# Notebook: a nanobody against a DUF488 domain-containing protein

Target, a DUF488 domain-containing protein: MGIRIVRLGSERSPDEGPRIGTVRRPPRGVPRTEFARQNWYDLWYPNLAPSVETMKLGQQAGDAAKWQIFAKRFLAEMRQPDAARTIALLATLSHHANFSLGCYCQDESRCHRSILRTLLKDCQASILS

Starting nanobody, numbered sequentially along the chain: QVQLQESGGGLVQAGGSLRLSCAASGSISSIYLMGWYRQAPGKLRELVAAIYSSGSTDYADSVKGRFTISRDNAKNTVYLQMNSLKAEDTAVYYCNAVEISRGDLYDYWGQGTQVTVSS

Co-folded model of the target and the binder:
Amino acid sequence: MGIRIVRLGSERSPDEGPRIGTVRRPPRGVPRTEFARQNWYDLWYPNLAPSVETMKLGQQAGDAAKWQIFAKRFLAEMRQPDAARTIALLATLSHHANFSLGCYCQDESRCHRSILRTLLKDCQASILS
Amino acid sequence: QVQLQESGGGLVQAGGSLRLSCAASGSISSIYLMGWYRQAPGKLRELVAAIYSSGSTDYADSVKGRFTISRDNAKNTVYLQMNSLKAEDTAVYYCNAVEISRGDLYDYWGQGTQVTVSS
Repeated sequence: MGIRIVRLGSERSPDEGPRIGTVRRPPRGVPRTEFARQNWYDLWYPNLAPSVETMKLGQQAGDAAKWQIFAKRFLAEMRQPDAARTIALLATLSHHANFSLGCYCQDESRCHRSILRTLLKDCQASILS
Repeated sequence: QVQLQESGGGLVQAGGSLRLSCAASGSISSIYLMGWYRQAPGKLRELVAAIYSSGSTDYADSVKGRFTISRDNAKNTVYLQMNSLKAEDTAVYYCNAVEISRGDLYDYWGQGTQVTVSS
């Protein structure tokens, strides 16, 4: 049982479970009825996505030094009660269910889902991939 | 908690090559990326190259095509291969590691290794 950290739109694993979109906006140009069929997500959960202000920093981060500024801001946002409690909840459930979290970026290392992976590990989540 | 040990610096003629190494030890499981910065006298420290846990890389424009960063995950060591060295590459090179743990981001720095490029 465990969590997979995925790119939204990628092929599903056979036992992946529900795919949670930790994104602020839906996929561009896709009807809502196609989100699940096209492997975007089954559930929209923007509370674990960067704020609009923090997204702008991430979009402008052209190197590792600027990426660190984005990461510090996102970490501060994830310490707020609703986000922190959700992360703890998901970490607990990961021992009893399969599900995935994702965002759109191609490279996980440059995306907030890599930070979510670390936060879930800190809460003793079962992480499959 | 993370200790970084650089090696490989020295004196080299313009056009030559050097390879820098940085070995990470201690509590290394949460290291997110590693890289190299450099600082020449009278200048600000600048990013030279970085490698993310995914293997993705960043390079400063001034070193693209000449420098290559790589990582040996088994040894927790990063390398900077520096080819076609120029006088302007003369600087102290610092290894950097970035850890994300316990909800925060932490920087670790080596002591630096001098690279001197003579004409």

All structures and binding effects described here are computed estimates, not measurements, and only experiments could confirm them.

## CDR2 and the tip of CDR3

The first variant joins S54R in CDR2 with L105Q in CDR3. The pair is predicted to be damaging, a plain loss, and the starting design remains the running best. Ser54 originally hydrogen-bonds to target Asp107 and Ser109, while Leu105 packs on target Gln68 and Lys72. In the variant the whole binder sits differently: Arg54 has no steady partner, and Gln105 moves to target Arg25, Pro26, Arg28 and Tyr104. Swapping a small side chain for a large charged one, and a nonpolar one for a polar one, probably disfavors the original placement, but the two effects cannot be separated.

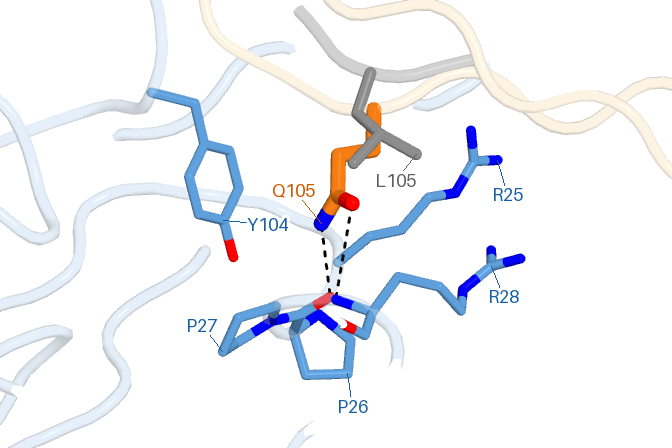
L105Q in the new pose with the old binder laid onto it: the old side chain is gray, the new one orange, and target residues Arg25, Pro26, Pro27, Arg28 and Tyr104 are blue. Throughout, dashed lines are the polar contacts of just the one model drawn; the description keeps to bonds found in a majority of the models.

The next variant carries a single mutation, I100G, in CDR3. It is computed to be strongly unfavorable, so the starting design stays in place. Ile100 packs on target Trp67, Leu75 and Thr118; Gly100 keeps only a faint touch on Thr118. The disturbance spreads, as binder Tyr32 loses its packing on target Ser109 and a hydrogen bond to Ser114, and Leu105 trades Gln68 for Leu75. Because this mutation stands alone, the loss can be assigned to it. The likely reason is simple: glycine has no side chain to cover the nonpolar surface that isoleucine covers.

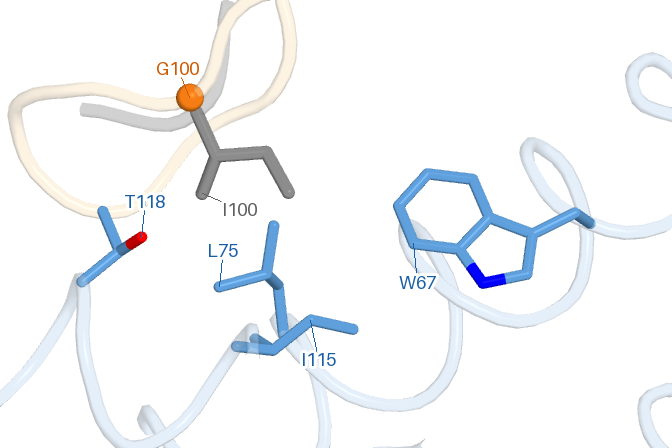
I100G in CDR3, with target residues Trp67, Leu75, Ile115 and Thr118.

Three mutations come together next: S54A and D58E in CDR2, and I100V in CDR3. This variant is expected to be a much weaker binder and is set aside. Before the change, Ser54 hydrogen-bonds to target Asp107 and Ser109, Asp58 forms a salt bridge with target Arg110 and a hydrogen bond to the backbone of Ala64, and Ile100 fills its nonpolar site. The model cannot place the variant reliably, so no new contacts can be read. Each mutation looks mild on paper, since glutamate keeps the charge and valine stays nonpolar. The result does not show which of them matters.

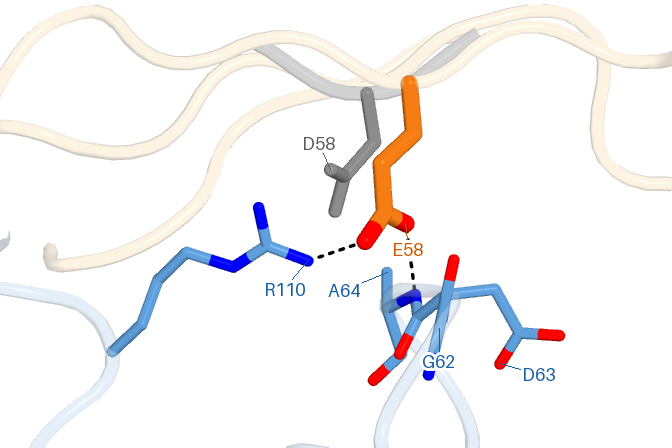
D58E in CDR2, with target residues Gly62, Asp63, Ala64 and Arg110.

Another triple variant holds Y52M in CDR2 with I100E and L105N in CDR3. It too is predicted to be severely damaging, and the running best is unchanged. Tyr52 had packed on target Ala64, Ser109 and Arg110, with Ile100 and Leu105 providing nonpolar contact nearby in CDR3. Again the prediction gives no trustworthy placement to inspect. A plausible inference is that putting a charge at 100 and a polar group at 105 costs nonpolar contact, though the share owed to Y52M stays unknown.

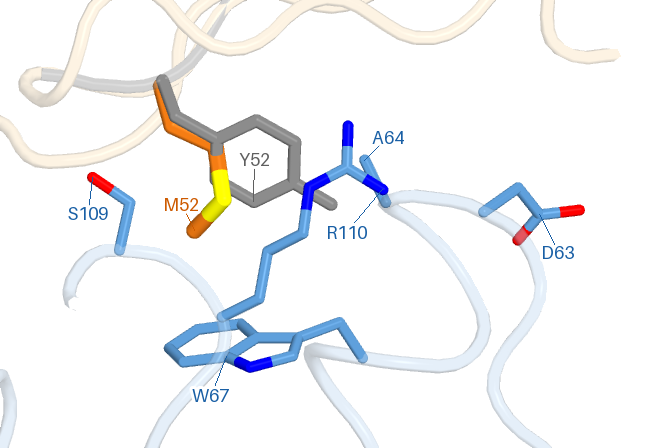
Y52M laid onto the earlier design's pose, with target residues Asp63, Ala64, Trp67, Ser109 and Arg110.

## Charged positions and Leu105

The following variant pairs D58N in CDR2 with D104E in CDR3. Together they are computed to be unfavorable, a plain loss, and neither is kept. Glu104 preserves the salt bridge that Asp104 makes with target Arg79. Asn58 still packs on target Asp63 and hydrogen-bonds to the backbone of Ala64, adding the backbone of Gly62, but its salt bridge with target Arg110 is gone. Losing that charge pairing is the likeliest cause, because asparagine is neutral, although D104E cannot be fully cleared.

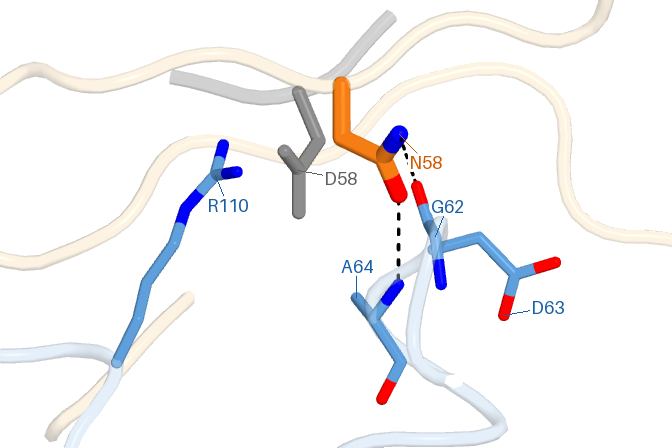
D58N in CDR2, with target residues Gly62, Asp63, Ala64 and Arg110.

T57D in CDR2 is then combined with G103E and D104W in CDR3. The trio is predicted to be tolerated, with no clear change either way, and the running best stays as it was. Residue 57 keeps its backbone hydrogen bond to target Arg110. Glu103 keeps the backbone bond that Gly103 makes to target Arg79 and adds packing on Arg79 and Leu119. Trp104 gives up the salt bridge with Arg79 but packs on it instead. One contact may be standing in for another here, which would fit the level result.

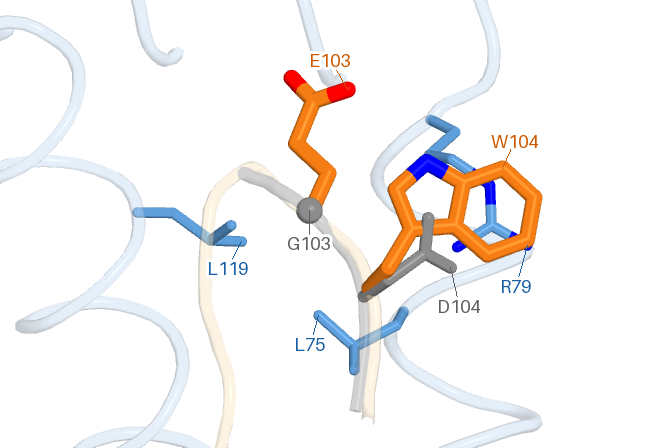
G103E and D104W in CDR3, with target residues Leu75, Arg79 and Leu119.

L105S is tested alone. This mutation is expected to make a much weaker binder, and Leu105 is retained. Leucine packs on target Gln68 and Lys72, whereas the serine variant has no pose firm enough to interpret. With nothing else altered, the large loss belongs to this position. Serine is smaller and polar, so it probably cannot replace the nonpolar bulk that leucine supplies.

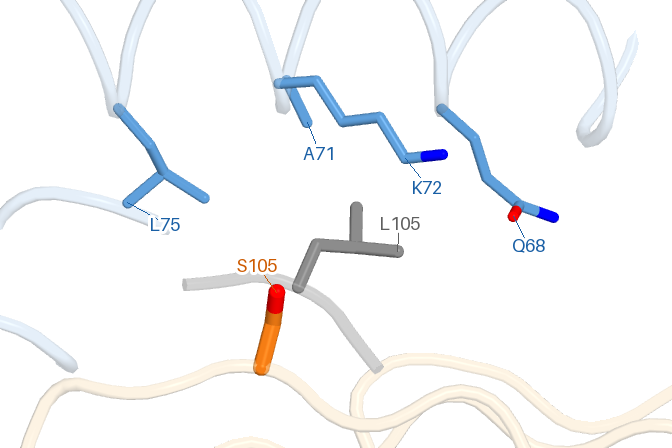
L105S laid onto the earlier design's pose, with target residues Gln68, Ala71, Lys72 and Leu75.

## CDR2 position 52 and its neighbors

The next variant unites Y52F in CDR2 with D104R in CDR3. The pair is predicted to be advantageous, a plain gain, and becomes the new running best. Phe52 keeps the packing of Tyr52 on target Ala64, Ser109 and Arg110, and also reaches Trp67. Arg104 is more surprising: it replaces a salt bridge with target Arg79 by packing against that residue, despite the like charges. The contacts do not settle which mutation helps, but they suggest that a negative charge at 104 is not essential.

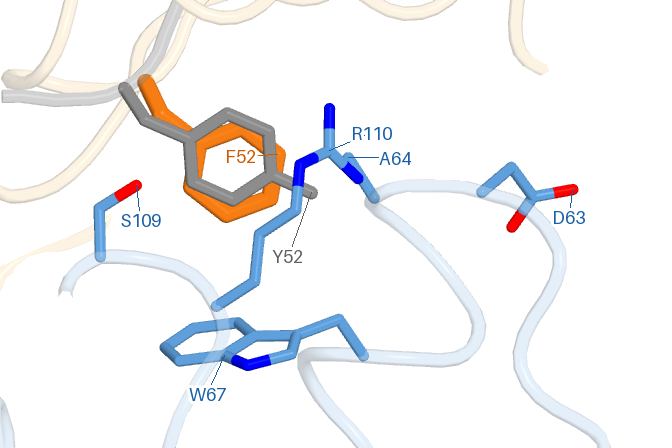
Y52F in CDR2, with target residues Asp63, Ala64, Trp67, Ser109 and Arg110.

From that design, F52Y restores the original tyrosine while D58N returns alongside it. The combination is computed to be highly unfavorable, and both are dropped. Tyr52 packs on the same four target residues as Phe52, so its contacts offer no explanation. Asn58 retains its packing on target Asp63 and its bond to the backbone of Ala64, but again loses the salt bridge with target Arg110. That loss is the clearest suspect, and it matches the earlier D58N result, though the double change leaves some doubt.

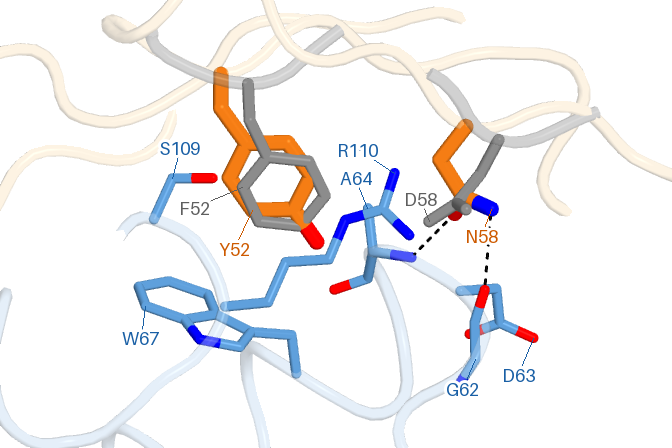
F52Y and D58N in CDR2, with target residues Gly62, Asp63, Ala64, Trp67, Ser109 and Arg110.

F52R then tests position 52 by itself. It is predicted to be harmful, a plain loss, and Phe52 stays. Arg52 still packs on target Ser109 and Arg110 but gives up Ala64 and Trp67; binder Ile100 gains contact with Trp67, evidently without making up the difference. The probable problem is charge, since the new arginine lies close to target Arg110, where an aromatic ring had been.

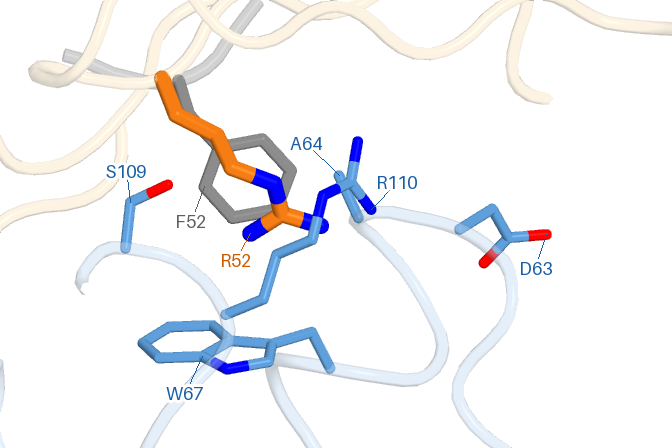
F52R in CDR2, with target residues Asp63, Ala64, Trp67, Ser109 and Arg110.

## CDR3 position 103 and CDR1 position 32

G103Y is the only mutation in the next variant. It is expected to be a stronger binder by a plain margin, and it is carried forward. Gly103 offers only backbone hydrogen bonds, to target Arg79 and Asp122. Tyr103 keeps the one to Arg79, loses the one to Asp122, and packs on target Met78, Arg79, Ala84, Ile87 and Leu119. The likely benefit is a large aromatic side chain covering a mostly nonpolar patch that glycine leaves open.

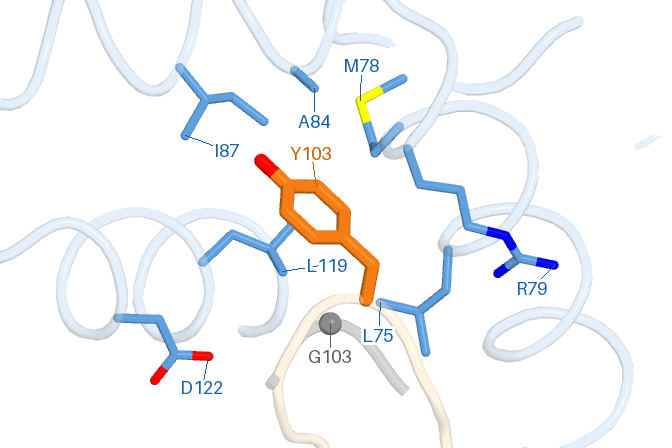
G103Y in CDR3, with target residues Leu75, Met78, Arg79, Ala84, Ile87, Leu119 and Asp122.

In CDR1, Y32H follows, also alone. The mutation is computed to be favorable, again plainly, and His32 joins the running best. Tyr32 packs on target Trp67, Ser114 and Ile115 and hydrogen-bonds to Ser114 and Thr118. His32 keeps all of that packing and the bond to Thr118, but not the bonds to Ser114. Histidine is a smaller ring that is still aromatic and polar, which may suit this site, yet the shorter contact list does not itself explain a gain.

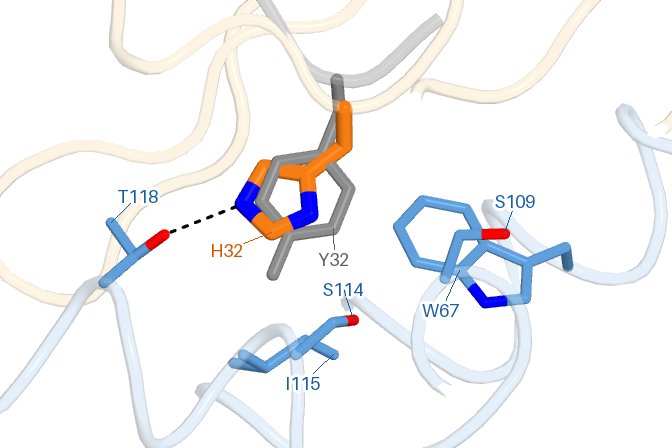
Y32H in CDR1, with target residues Trp67, Ser109, Ser114, Ile115 and Thr118.

## The outer edge of CDR3 and a return to CDR1

S101Y and R104F enter together. They are predicted to be harmless, leaving the design about level, and are not adopted. Tyr101 packs on target Asp122, which Ser101 only grazes, and binder Arg102 gains packing there too. Phe104 packs on target Arg79, where Arg104 had only a marginal contact with Leu75. More contact brings no computed gain, perhaps because these additions lie against charged residues rather than a nonpolar pocket.

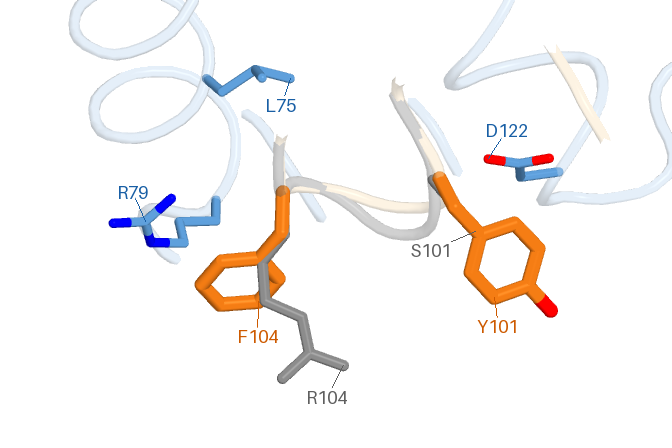
S101Y and R104F in CDR3, with target residues Leu75, Arg79 and Asp122.

The next variant brings S53K in CDR2 together with E99V and D107Q in CDR3. The set is predicted to be helpful, a plain improvement, and all three mutations are carried forward. The contacts do not explain why. Lys53 grazes target Ser109 much as Ser53 did, residue 99 has no steady partner before or after, and Gln107 keeps a slight touch on target Gln68 while losing Lys72. Some contacts made by binder Leu33, Leu47 and Thr57 even disappear. The credit has to stay with the group.

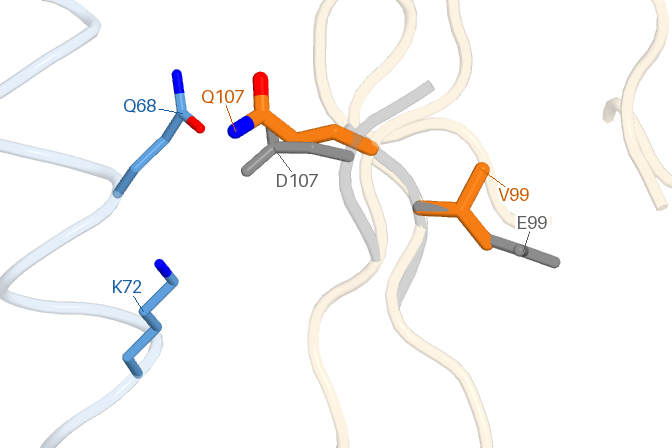
E99V and D107Q in CDR3, with target residues Gln68 and Lys72.

H32S in CDR1 is paired with Y103I in CDR3. The pair is computed to be unfavorable, a plain loss, and the running best stands. Ser32 only brushes target Trp67, losing the other packing and the bond to Thr118. Ile103 keeps its backbone bond to target Arg79 and gains Leu75, but no longer reaches Ala84 or Ile87. Both mutations remove an aromatic ring, a likely common cause, though their shares cannot be divided.

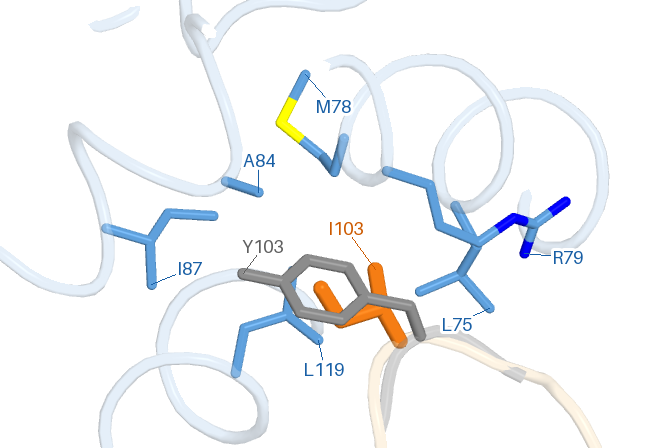
Y103I in CDR3, with target residues Leu75, Met78, Arg79, Ala84, Ile87 and Leu119.

## The final design and what this target wants

The overall best is the variant that added S53K, E99V and D107Q. It is predicted to be a far stronger binder than the starting design, and its modelled interface is confident.

Final nanobody: QVQLQESGGGLVQAGGSLRLSCAASGSISSIHLMGWYRQAPGKLRELVAAIFKSGSTDYADSVKGRFTISRDNAKNTVYLQMNSLKAEDTAVYYCNAVVISRYRLYQYWGQGTQVTVSS

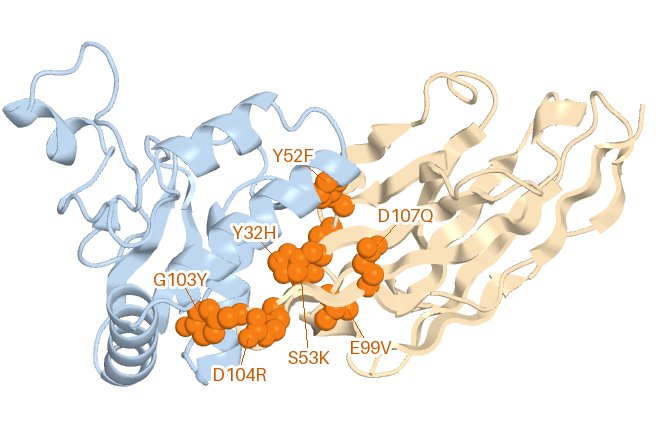
The whole final complex, with the target pale blue, the binder pale orange, and the side chains that differ from the start shown as orange spheres.

The predictions favor a nonpolar core in CDR3. Position 100 wants a bulky nonpolar side chain, and position 105 wants leucine; glycine at 100 and serine at 105 each fail badly alone. Position 103 favors a large aromatic that can cover target Met78, Ala84, Ile87 and Leu119.

In CDR2, position 52 favors an aromatic ring and disfavors arginine beside target Arg110. Whether phenylalanine truly surpasses tyrosine is unresolved, because each swap came with another mutation. Position 58 appears to need aspartate for its salt bridge with Arg110: both variants with asparagine lose, as does one with glutamate, though never in isolation. Ser54, bonded to target Asp107 and Ser109, is best left alone on similar, mixed evidence.

In CDR1, position 32 favors histidine over tyrosine, while serine looks too small. Position 104 is permissive, accepting several kinds of side chain in variants that hold level or improve. The main things to avoid are polar or undersized residues at 100 and 105, and the loss of negative charge at 58.